Mutations in a nanobody designed against BbKI

The target is BbKI, a Kunitz-type serine protease inhibitor from Bauhinia bauhinioides: SVVVDTNGQPVSNGADAYYLVPVSHGHAGLALAKIGNEAEPRAVVLDPHHRPGLPVRFESPLRINIIKESYFLNIKFGPSSSDSGVWDVIQQDPIGLAVKVTDTKSLLGPFKVEKEGEGYKIVYYPERGQTGLDIGLVHRNDKYYLAVKDGEPCVFKIRKATDE

The starting binder is a 126-residue nanobody: QVQLVESGGGLVQPGGSLRLSCVASGFTYSSLLYSIMGWFRQAPGKEREGLSRILLSIGSGTSYSDSVKGRFTISRDNAKNTVYLQMNSLKPEDTAVYYCARRDFPDNTGGGETYWGQGTQVTVSS

The predicted pose of the binder on its target:
């Protein structure tokens, strides 16, 4: 199925940026935080003090202008020309399998966006062909970290950043 | 040297059952907290298909493809470094080479690394 934004319009393949607006957790938006002794913030969190948060782009190598639930995607912060904000899943105690930004991008990204309830969940696919793992929230030290929490996904509505 | 060894394959009639085992050895990661093991299969002329996976630290972290849901069950025995696939109600279309795979996530190194076994043949034929 085609992934749609809050206006019912198809979500673009790389062209536009989008806020991920949680259907729960109030007005929290995406942000970056440090875990442990990292030199710079790389962990993706929901932060109620960052509204509407950092927007993301969804990118597929397919020659199609829109994204579908069946597409493997890179998800990233920052402009389409940059690879410095690309999401991946990295083991990080005490969070677990945390969503963190990296400086490299694979051709096929490890994520899909799948319909869930009144919005969309993000699903991590560690290997092509394997069943996915839901991305949910791990609450620690008053932050909500995006991380693998299978069966307990965080659900987002997708709001276009430039038309809002 | 890391190694995954599958066993338990063979010839079975439609409607029958088989139990596959995958024994892991040589892995240097001491934490099983977020290691993922799973089963894949590949029939002649088809792409490799993921069937099931389990989070080794959490036995309830299982998932199944639609093609096997309700018929196959993944389980683990961490003391033996072994993952199992119980296959019931087997059909001719389940005929394939079955592979075990393990994905470990080293700290702060990005996405992780997947290791594959050599495979075990399952043939479902009357």
């Amino acid at each position: 199925s085609v992934v749609v934004d809050t206006n019912g319009q198809p979500v673009s393949n790389g062209a536009d940026a989008y806020y991920l607006v949680p259907v729960s957790h109030g007005h929290a938006g995406l942000a970056l935080a440090k875990i442990g002794n990292e030199a710079e913030p790389r962990a993706v969190v929901l932060d109620p003090h960052h509204r509407p948060g950092l927007p993301v782009r969804f990118e597929s190598p397919l020659r199609i202008n829109i994204i579908k639930e069946s597409y493997f995607l890179n998800i990233k912060f920052g402009p389409s020309s940059s690879d410095s904000g690309v999401w991946d899943v990295i083991q990080q105690d005490p969070i677990g399998l945390a969503v963190k930004v990296t400086d490299t991008k694979s051709l096929l990204g490890p994520f899909k966006v799948e319909k869930e309830g009144e919005g969309y969940k993000i699903v991590y696919y560690p290997e092509r062909g394997q069943t996915g793992l839901d991305i949910g929230l791990v609450h620690r030290n008053d932050k909500y970290y995006l991380a693998v929490k299978d069966g307990e996904p965080c659900v987002f509505k997708i709001r276009k950043a430039t038309d809002e | 040297q890391v190694q995954l060894v599958e066993s338990g394959g063979g010839l079975v009639q439609p409607g029958g059952s088989l139990r596959l085992s995958c024994v892991a050895s040589g892995f240097t990661y001491s934490s099983l907290l977020y290691s993922i093991m799973g089963w894949f299969r590949q029939a002649p002329g088809k792409e490799r298909e993921g069937l099931s996976r389990i989070l080794l630290s959490i036995g309830s972290g299982t998932s199944y493809s639609d093609s096997v849901k309700g018929r196959f069950t993944i389980s683990r025995d961490n003391a033996k470094n072994t993952v199992y696939l119980q296959m019931n109600s087997l059909k001719p279309e389940d005929t394939a080479v079955y592979y075990c795979a393990r994905r470990d996530f080293p700290d702060n190194t990005g996405g992780g690394e997947t290791y594959w076994g050599q495979g075990t043949q399952v043939t479902v034929s009357s």

The site combines target strand residues, including Q91, L97, Y124 and L133, with a largely polar loop running from P126 to G132. Numbering is sequential along each chain and follows no antibody scheme. All structures and binding outcomes here are computed rather than measured. Each mutant is compared with its parent, the best design up to that point.

1. What does L33→W do in the binder's CDR1? It is predicted to impair binding. The leucine has no steady contact with the target, and the mutant cannot be placed with confidence, so the contacts do not explain the loss. The starting design remains the parent.

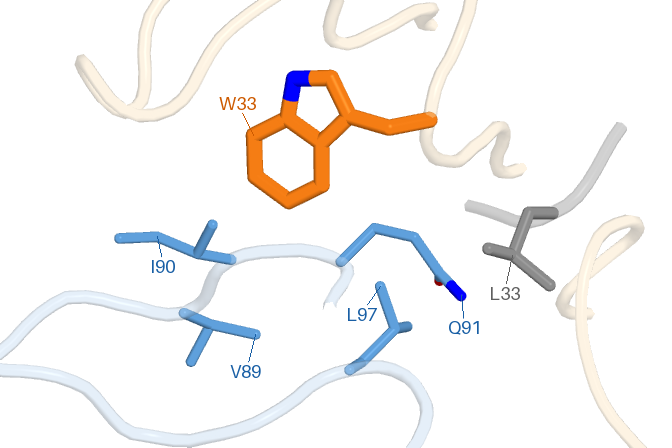
Binder L33→W near target V89, I90, Q91 and L97, with the parent overlaid on the mutant's pose, the old side chain gray, the new one orange and target residues blue. These views use one predicted model apiece and draw its polar contacts as dashes; the text follows the consensus of the predictions, so the two can differ.

2. How does Y34→F, the next position in CDR1, fare? The calculation disfavors it. The tyrosine rests against target Q91, G96 and L97, while the phenylalanine mutant has no reliable pose. Only a hydroxyl is removed, which suggests that this partly polar patch suits a ring able to form a hydrogen bond.

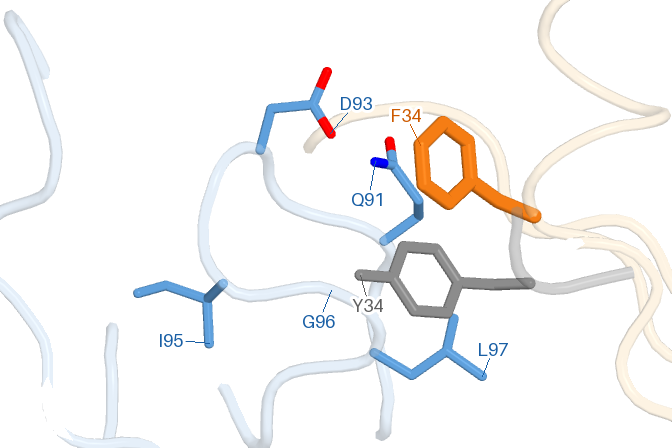
Binder Y34→F with target Q91, D93, I95, G96 and L97.

3. What follows from S60→T in CDR2? Predicted binding is about the same, and the parent is kept. The serine makes no lasting target contact, so an extra methyl group may matter little, although the mutant's placement is uncertain.

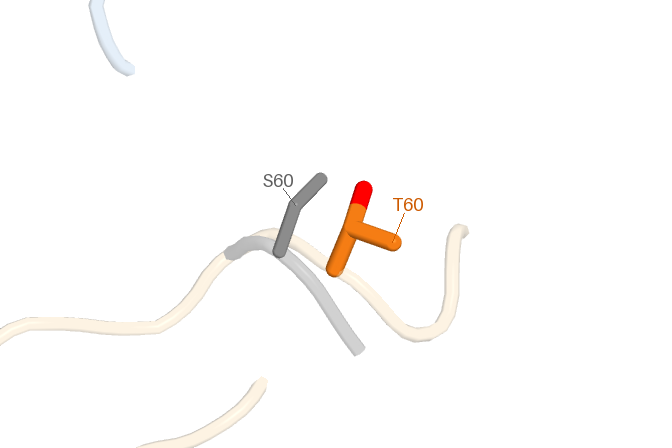
Binder S60→T, with no target residue close enough to draw.

4. What about N108→W in CDR3? This mutant is less likely to bind, by the model. The asparagine only grazes target I90, Q91, Q92 and K100. A bulky indole may be hard to fit there, but no dependable structure emerges to confirm it.

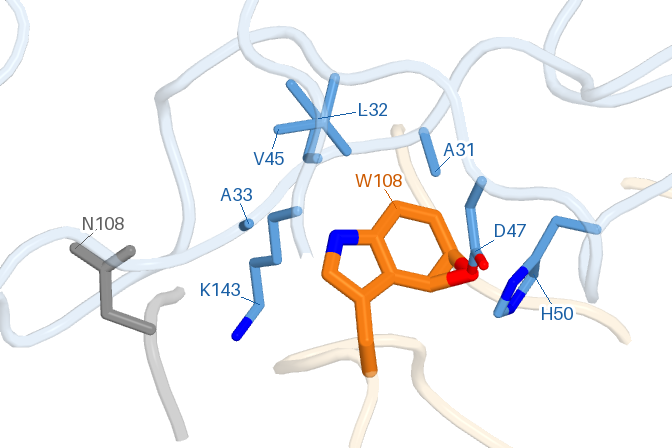
Binder N108→W near target A31, L32, A33, V45, D47 and H50, with the parent overlaid.

5. How do F105→D, D107→H and N108→W act together in CDR3? The result is expected to be a weaker binder, and its pose is unresolved. In the parent, F105 lies against target L97 and Y124, while D107 and N108 brush target Q91. Replacing a packed ring with a charge is plausibly costly, but N108→W is already disfavored alone, and the effects cannot be separated.

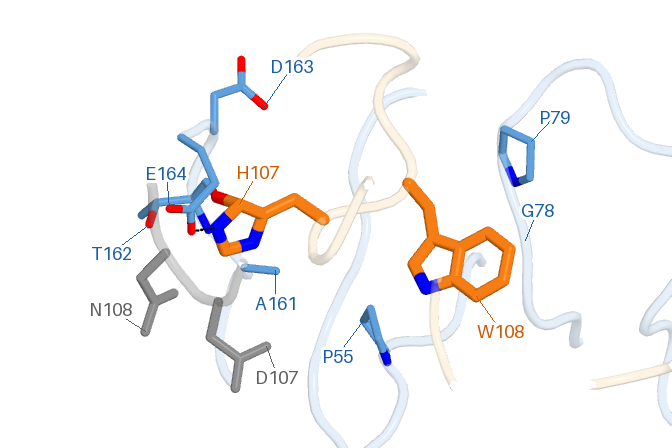
Binder N108→W and D107→H near target P55, G78, P79 and A161 to E164, with the parent overlaid.

6. What happens with G110→L in CDR3? The model predicts impaired binding. The glycine lightly touches target D88, V89 and I90. A large hydrophobic side chain might crowd that strand or alter the binder's loop, though the model settles on no clear arrangement for the mutant.

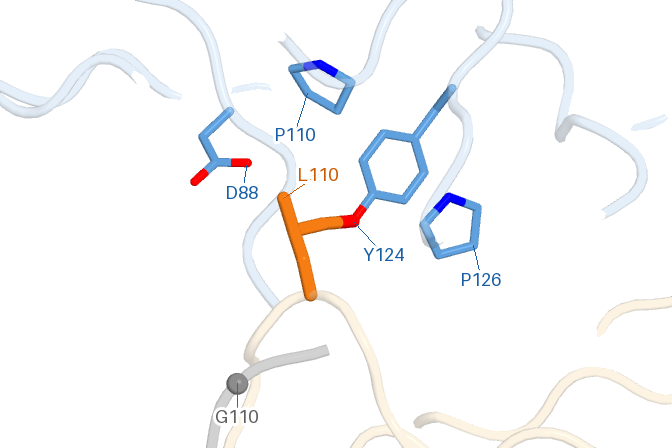
Binder G110→L near target D88, P110, Y124 and P126, with the parent overlaid.

7. How does R103→E, a charge reversal in CDR3, compare? It is disfavored by the calculation. The arginine packs against target P126, hydrogen-bonds to its backbone and forms a salt bridge with target E127. The mutant has no trustworthy pose, but glutamate would presumably lose both bonds and repel E127.

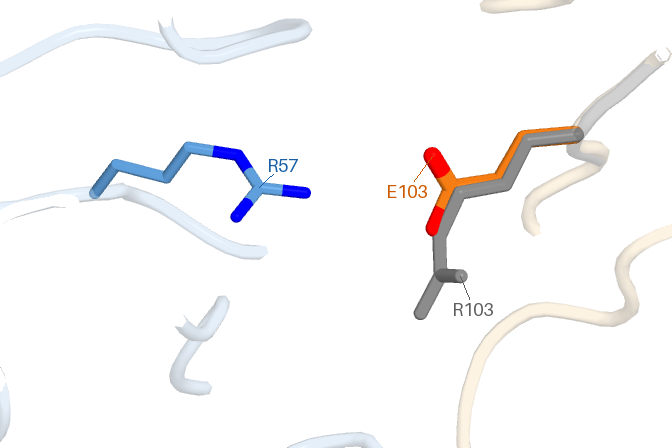
Binder R103→E near target R57, with the parent overlaid.

8. What is the effect of L55→M in CDR2? It is predicted to improve binding, and this mutant becomes the parent. Both side chains pack against target L133, where the longer, more flexible methionine may fit more comfortably. Elsewhere, binder N108 and T109 gain backbone-to-backbone hydrogen bonds with target Q91, so the benefit need not be entirely local.

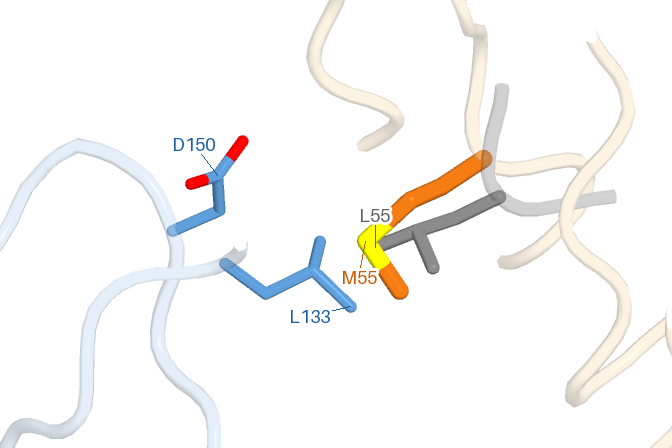
Binder L55→M with target L133 and D150.

9. With M55 in place, what does Y34→L do? The mutant is expected to be a much weaker binder and cannot be positioned reliably. In this parent, the tyrosine lies on target Q91, G96 and L97 and hydrogen-bonds to D93. Leucine, like phenylalanine, cannot make that bond, and it also lacks the flat ring, so hydrophobicity alone seems insufficient here.

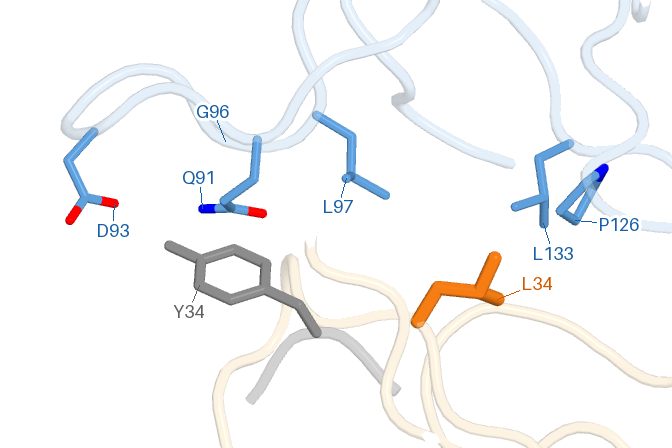
Binder Y34→L with target Q91, D93, G96, L97, P126 and L133.

10. How does the model judge I36→W in CDR1? It finds the mutant far less likely to bind. The isoleucine sits against target L133, and no convincing complex forms with tryptophan. Both are hydrophobic, so size or shape is the likelier problem.

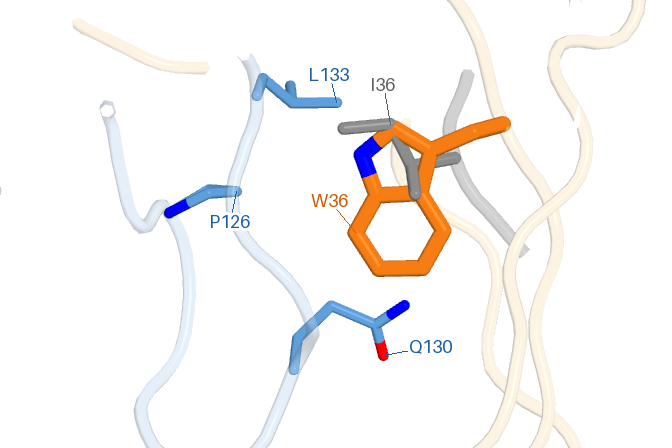
Binder I36→W with target P126, Q130 and L133.

11. What comes of N108→G in CDR3? The calculation strongly disfavors it and leaves the pose in doubt. The parent's N108 hydrogen-bonds to target Q91 through its backbone. Glycine could do so in principle, but its flexibility may make the required loop shape harder to hold.

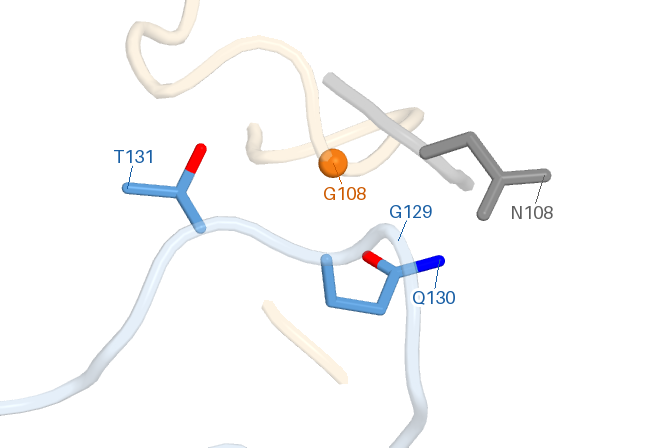
Binder N108→G near target G129, Q130 and T131, with the parent overlaid.

12. Where does R103→V leave the design? It is predicted to impair binding severely. Valine is short and nonpolar, so it cannot reproduce arginine's hydrogen bond to the target P126 backbone or its salt bridge with E127. The mutant's own contacts are uncertain, but together with the glutamate result, this suggests a need for a long hydrogen-bond donor.

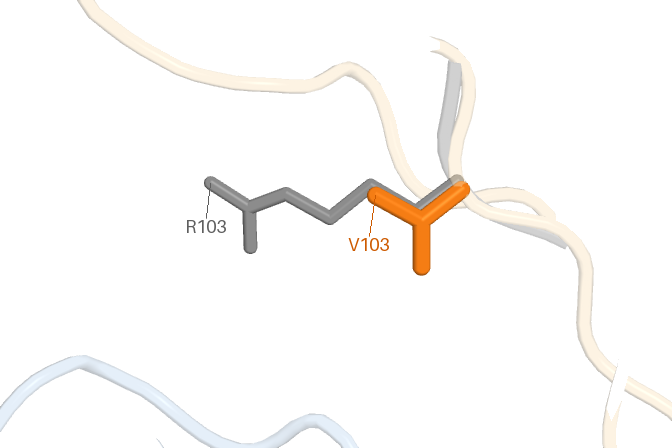
Binder R103→V, with the parent overlaid and no target residue close enough to draw.

13. What if M37→E, M55→L and G110→E are combined? A much weaker binder is expected, with no well-defined pose. In the parent, M37 has no steady target contact, M55 packs against target L133, and G110 skims target V89, I90 and Y124. The set undoes the favored methionine at 55 and adds two negative charges, and any of these changes could contribute.

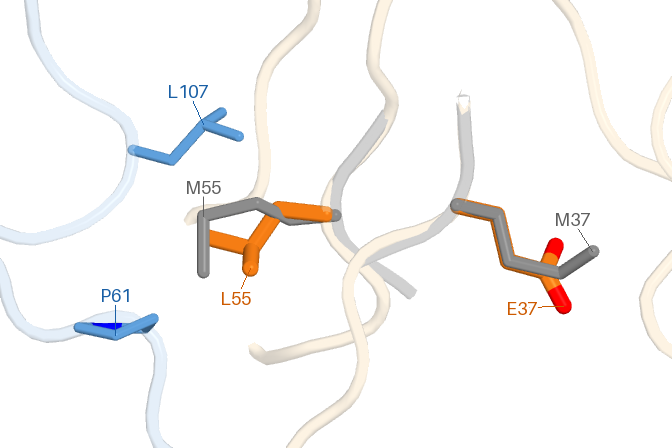
Binder M55→L and M37→E near target P61 and L107, with the parent overlaid.

14. How does R53→L in CDR2 turn out? The calculation favors it, making it the new parent with M55 retained. Arginine packs against target Q130 and L133, hydrogen-bonds to the G132 backbone and forms a salt bridge with D150. Leucine gives up those polar bonds but keeps the packing and extends it to P126, which may compensate. Elsewhere, binder Y34 gains packing against target D93, and the backbones of binder L51 and S52 bond to target Q130. The backbone bonds from binder N108 and T109 to target Q91 are lost.

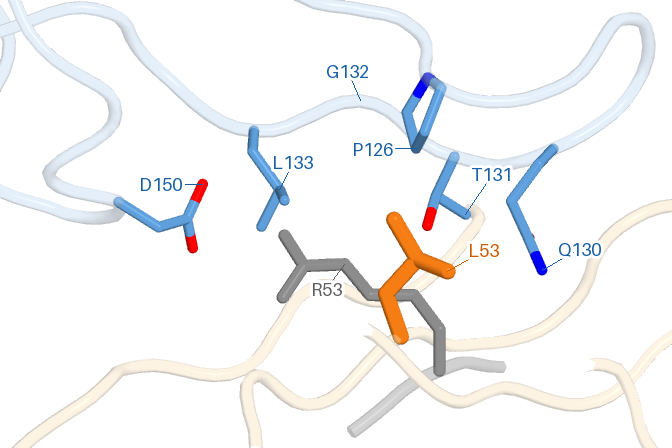
Binder R53→L with target P126, Q130, T131, G132, L133 and D150.

15. What do L53→R, T109→S and G110→S do as a set? The mutant is expected to be a stronger binder, and all three mutations carry forward. Arginine loses leucine's contact with target P126, keeps Q130 and L133, restores the bonds to G132 and D150, and adds a hydrogen bond to T131. Both serines only brush target I90, much as their predecessors do. Binder R103 gains a hydrogen bond to target Y124, while binder L51 and S52 lose theirs to target Q130, and binder S63 loses one to the target G132 backbone. Since leucine is preferred when position 53 changes alone, the serines may help by adjusting CDR3, but neither is tested separately.

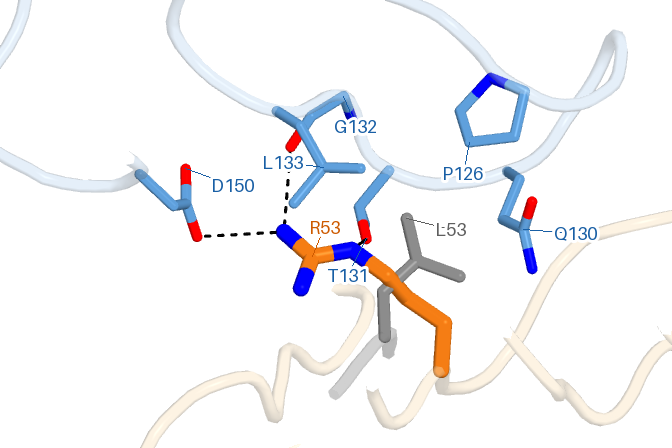
Binder L53→R with target P126, Q130, T131, G132, L133 and D150.

16. What results from R103→Y, N108→K and T114→V in CDR3? By the model, this mutant is far less likely to bind, and the parent stays. The parent's R103 hydrogen-bonds to target Y124 and the P126 backbone, its N108 backbone to target K100, and its T114 to target E127. Valine lacks threonine's hydroxyl, tyrosine is a poor mimic of arginine, and lysine might repel K100. With three changes and no secure pose, the loss cannot be assigned to any one.

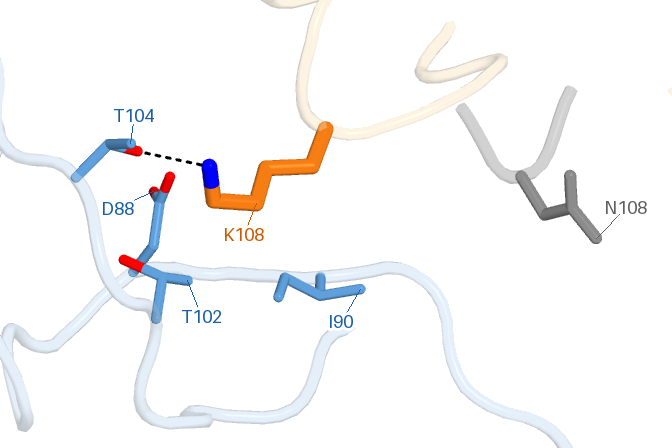
Binder N108→K near target D88, I90, T102 and T104, with the parent overlaid.

The best design overall is mutant 15, which differs from the start by L55→M, T109→S and G110→S. It has a confidently modelled interface and is predicted to be a far better binder than the starting design.

Its sequence is: QVQLVESGGGLVQPGGSLRLSCVASGFTYSSLLYSIMGWFRQAPGKEREGLSRIMLSIGSGTSYSDSVKGRFTISRDNAKNTVYLQMNSLKPEDTAVYYCARRDFPDNSSGGETYWGQGTQVTVSS

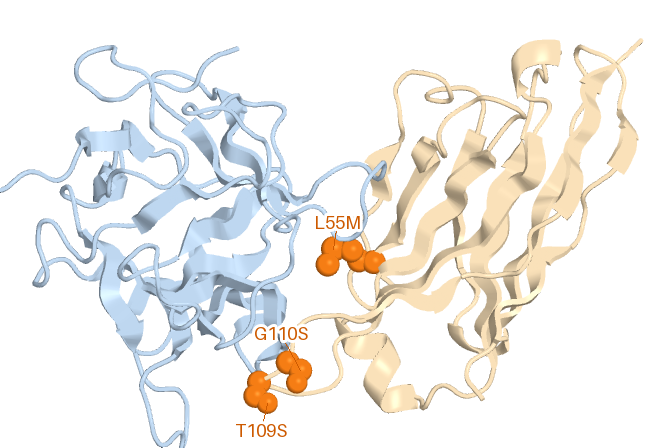
The final complex, with the target pale blue, the binder pale orange, and the changed side chains M55, S109 and S110 as orange spheres.

What does BbKI want from a binder? On the target's strands, the predictions favor aromatic and hydrophobic packing. Binder Y34 and F105 both cover target Q91 and L97, with Y34 also hydrogen-bonding to D93 and F105 reaching V89 and Y124. Methionine is preferred to leucine at binder position 55, where it meets target L133 and V148.

Along the target's P126 to G132 loop, the favored design combines packing with hydrogen bonds. Binder R103 bonds to the P126 backbone and nearby Y124, and a medium-sized hydrophobic residue, binder I36, rests on P126. Target E127 is held by binder T114 and the framework rings F40 and W116, while binder G50 and S63 bond to target G129 and T131, respectively. Binder position 53 accepts leucine or arginine, both of which pack against target Q130 and L133.

In CDR3, the calculations favor keeping N108 and having small residues at 109 and 110. They argue against phenylalanine or leucine at binder position 34, glutamate or valine at 103, tryptophan at 33, 36 or 108, glycine at 108, and leucine at 110.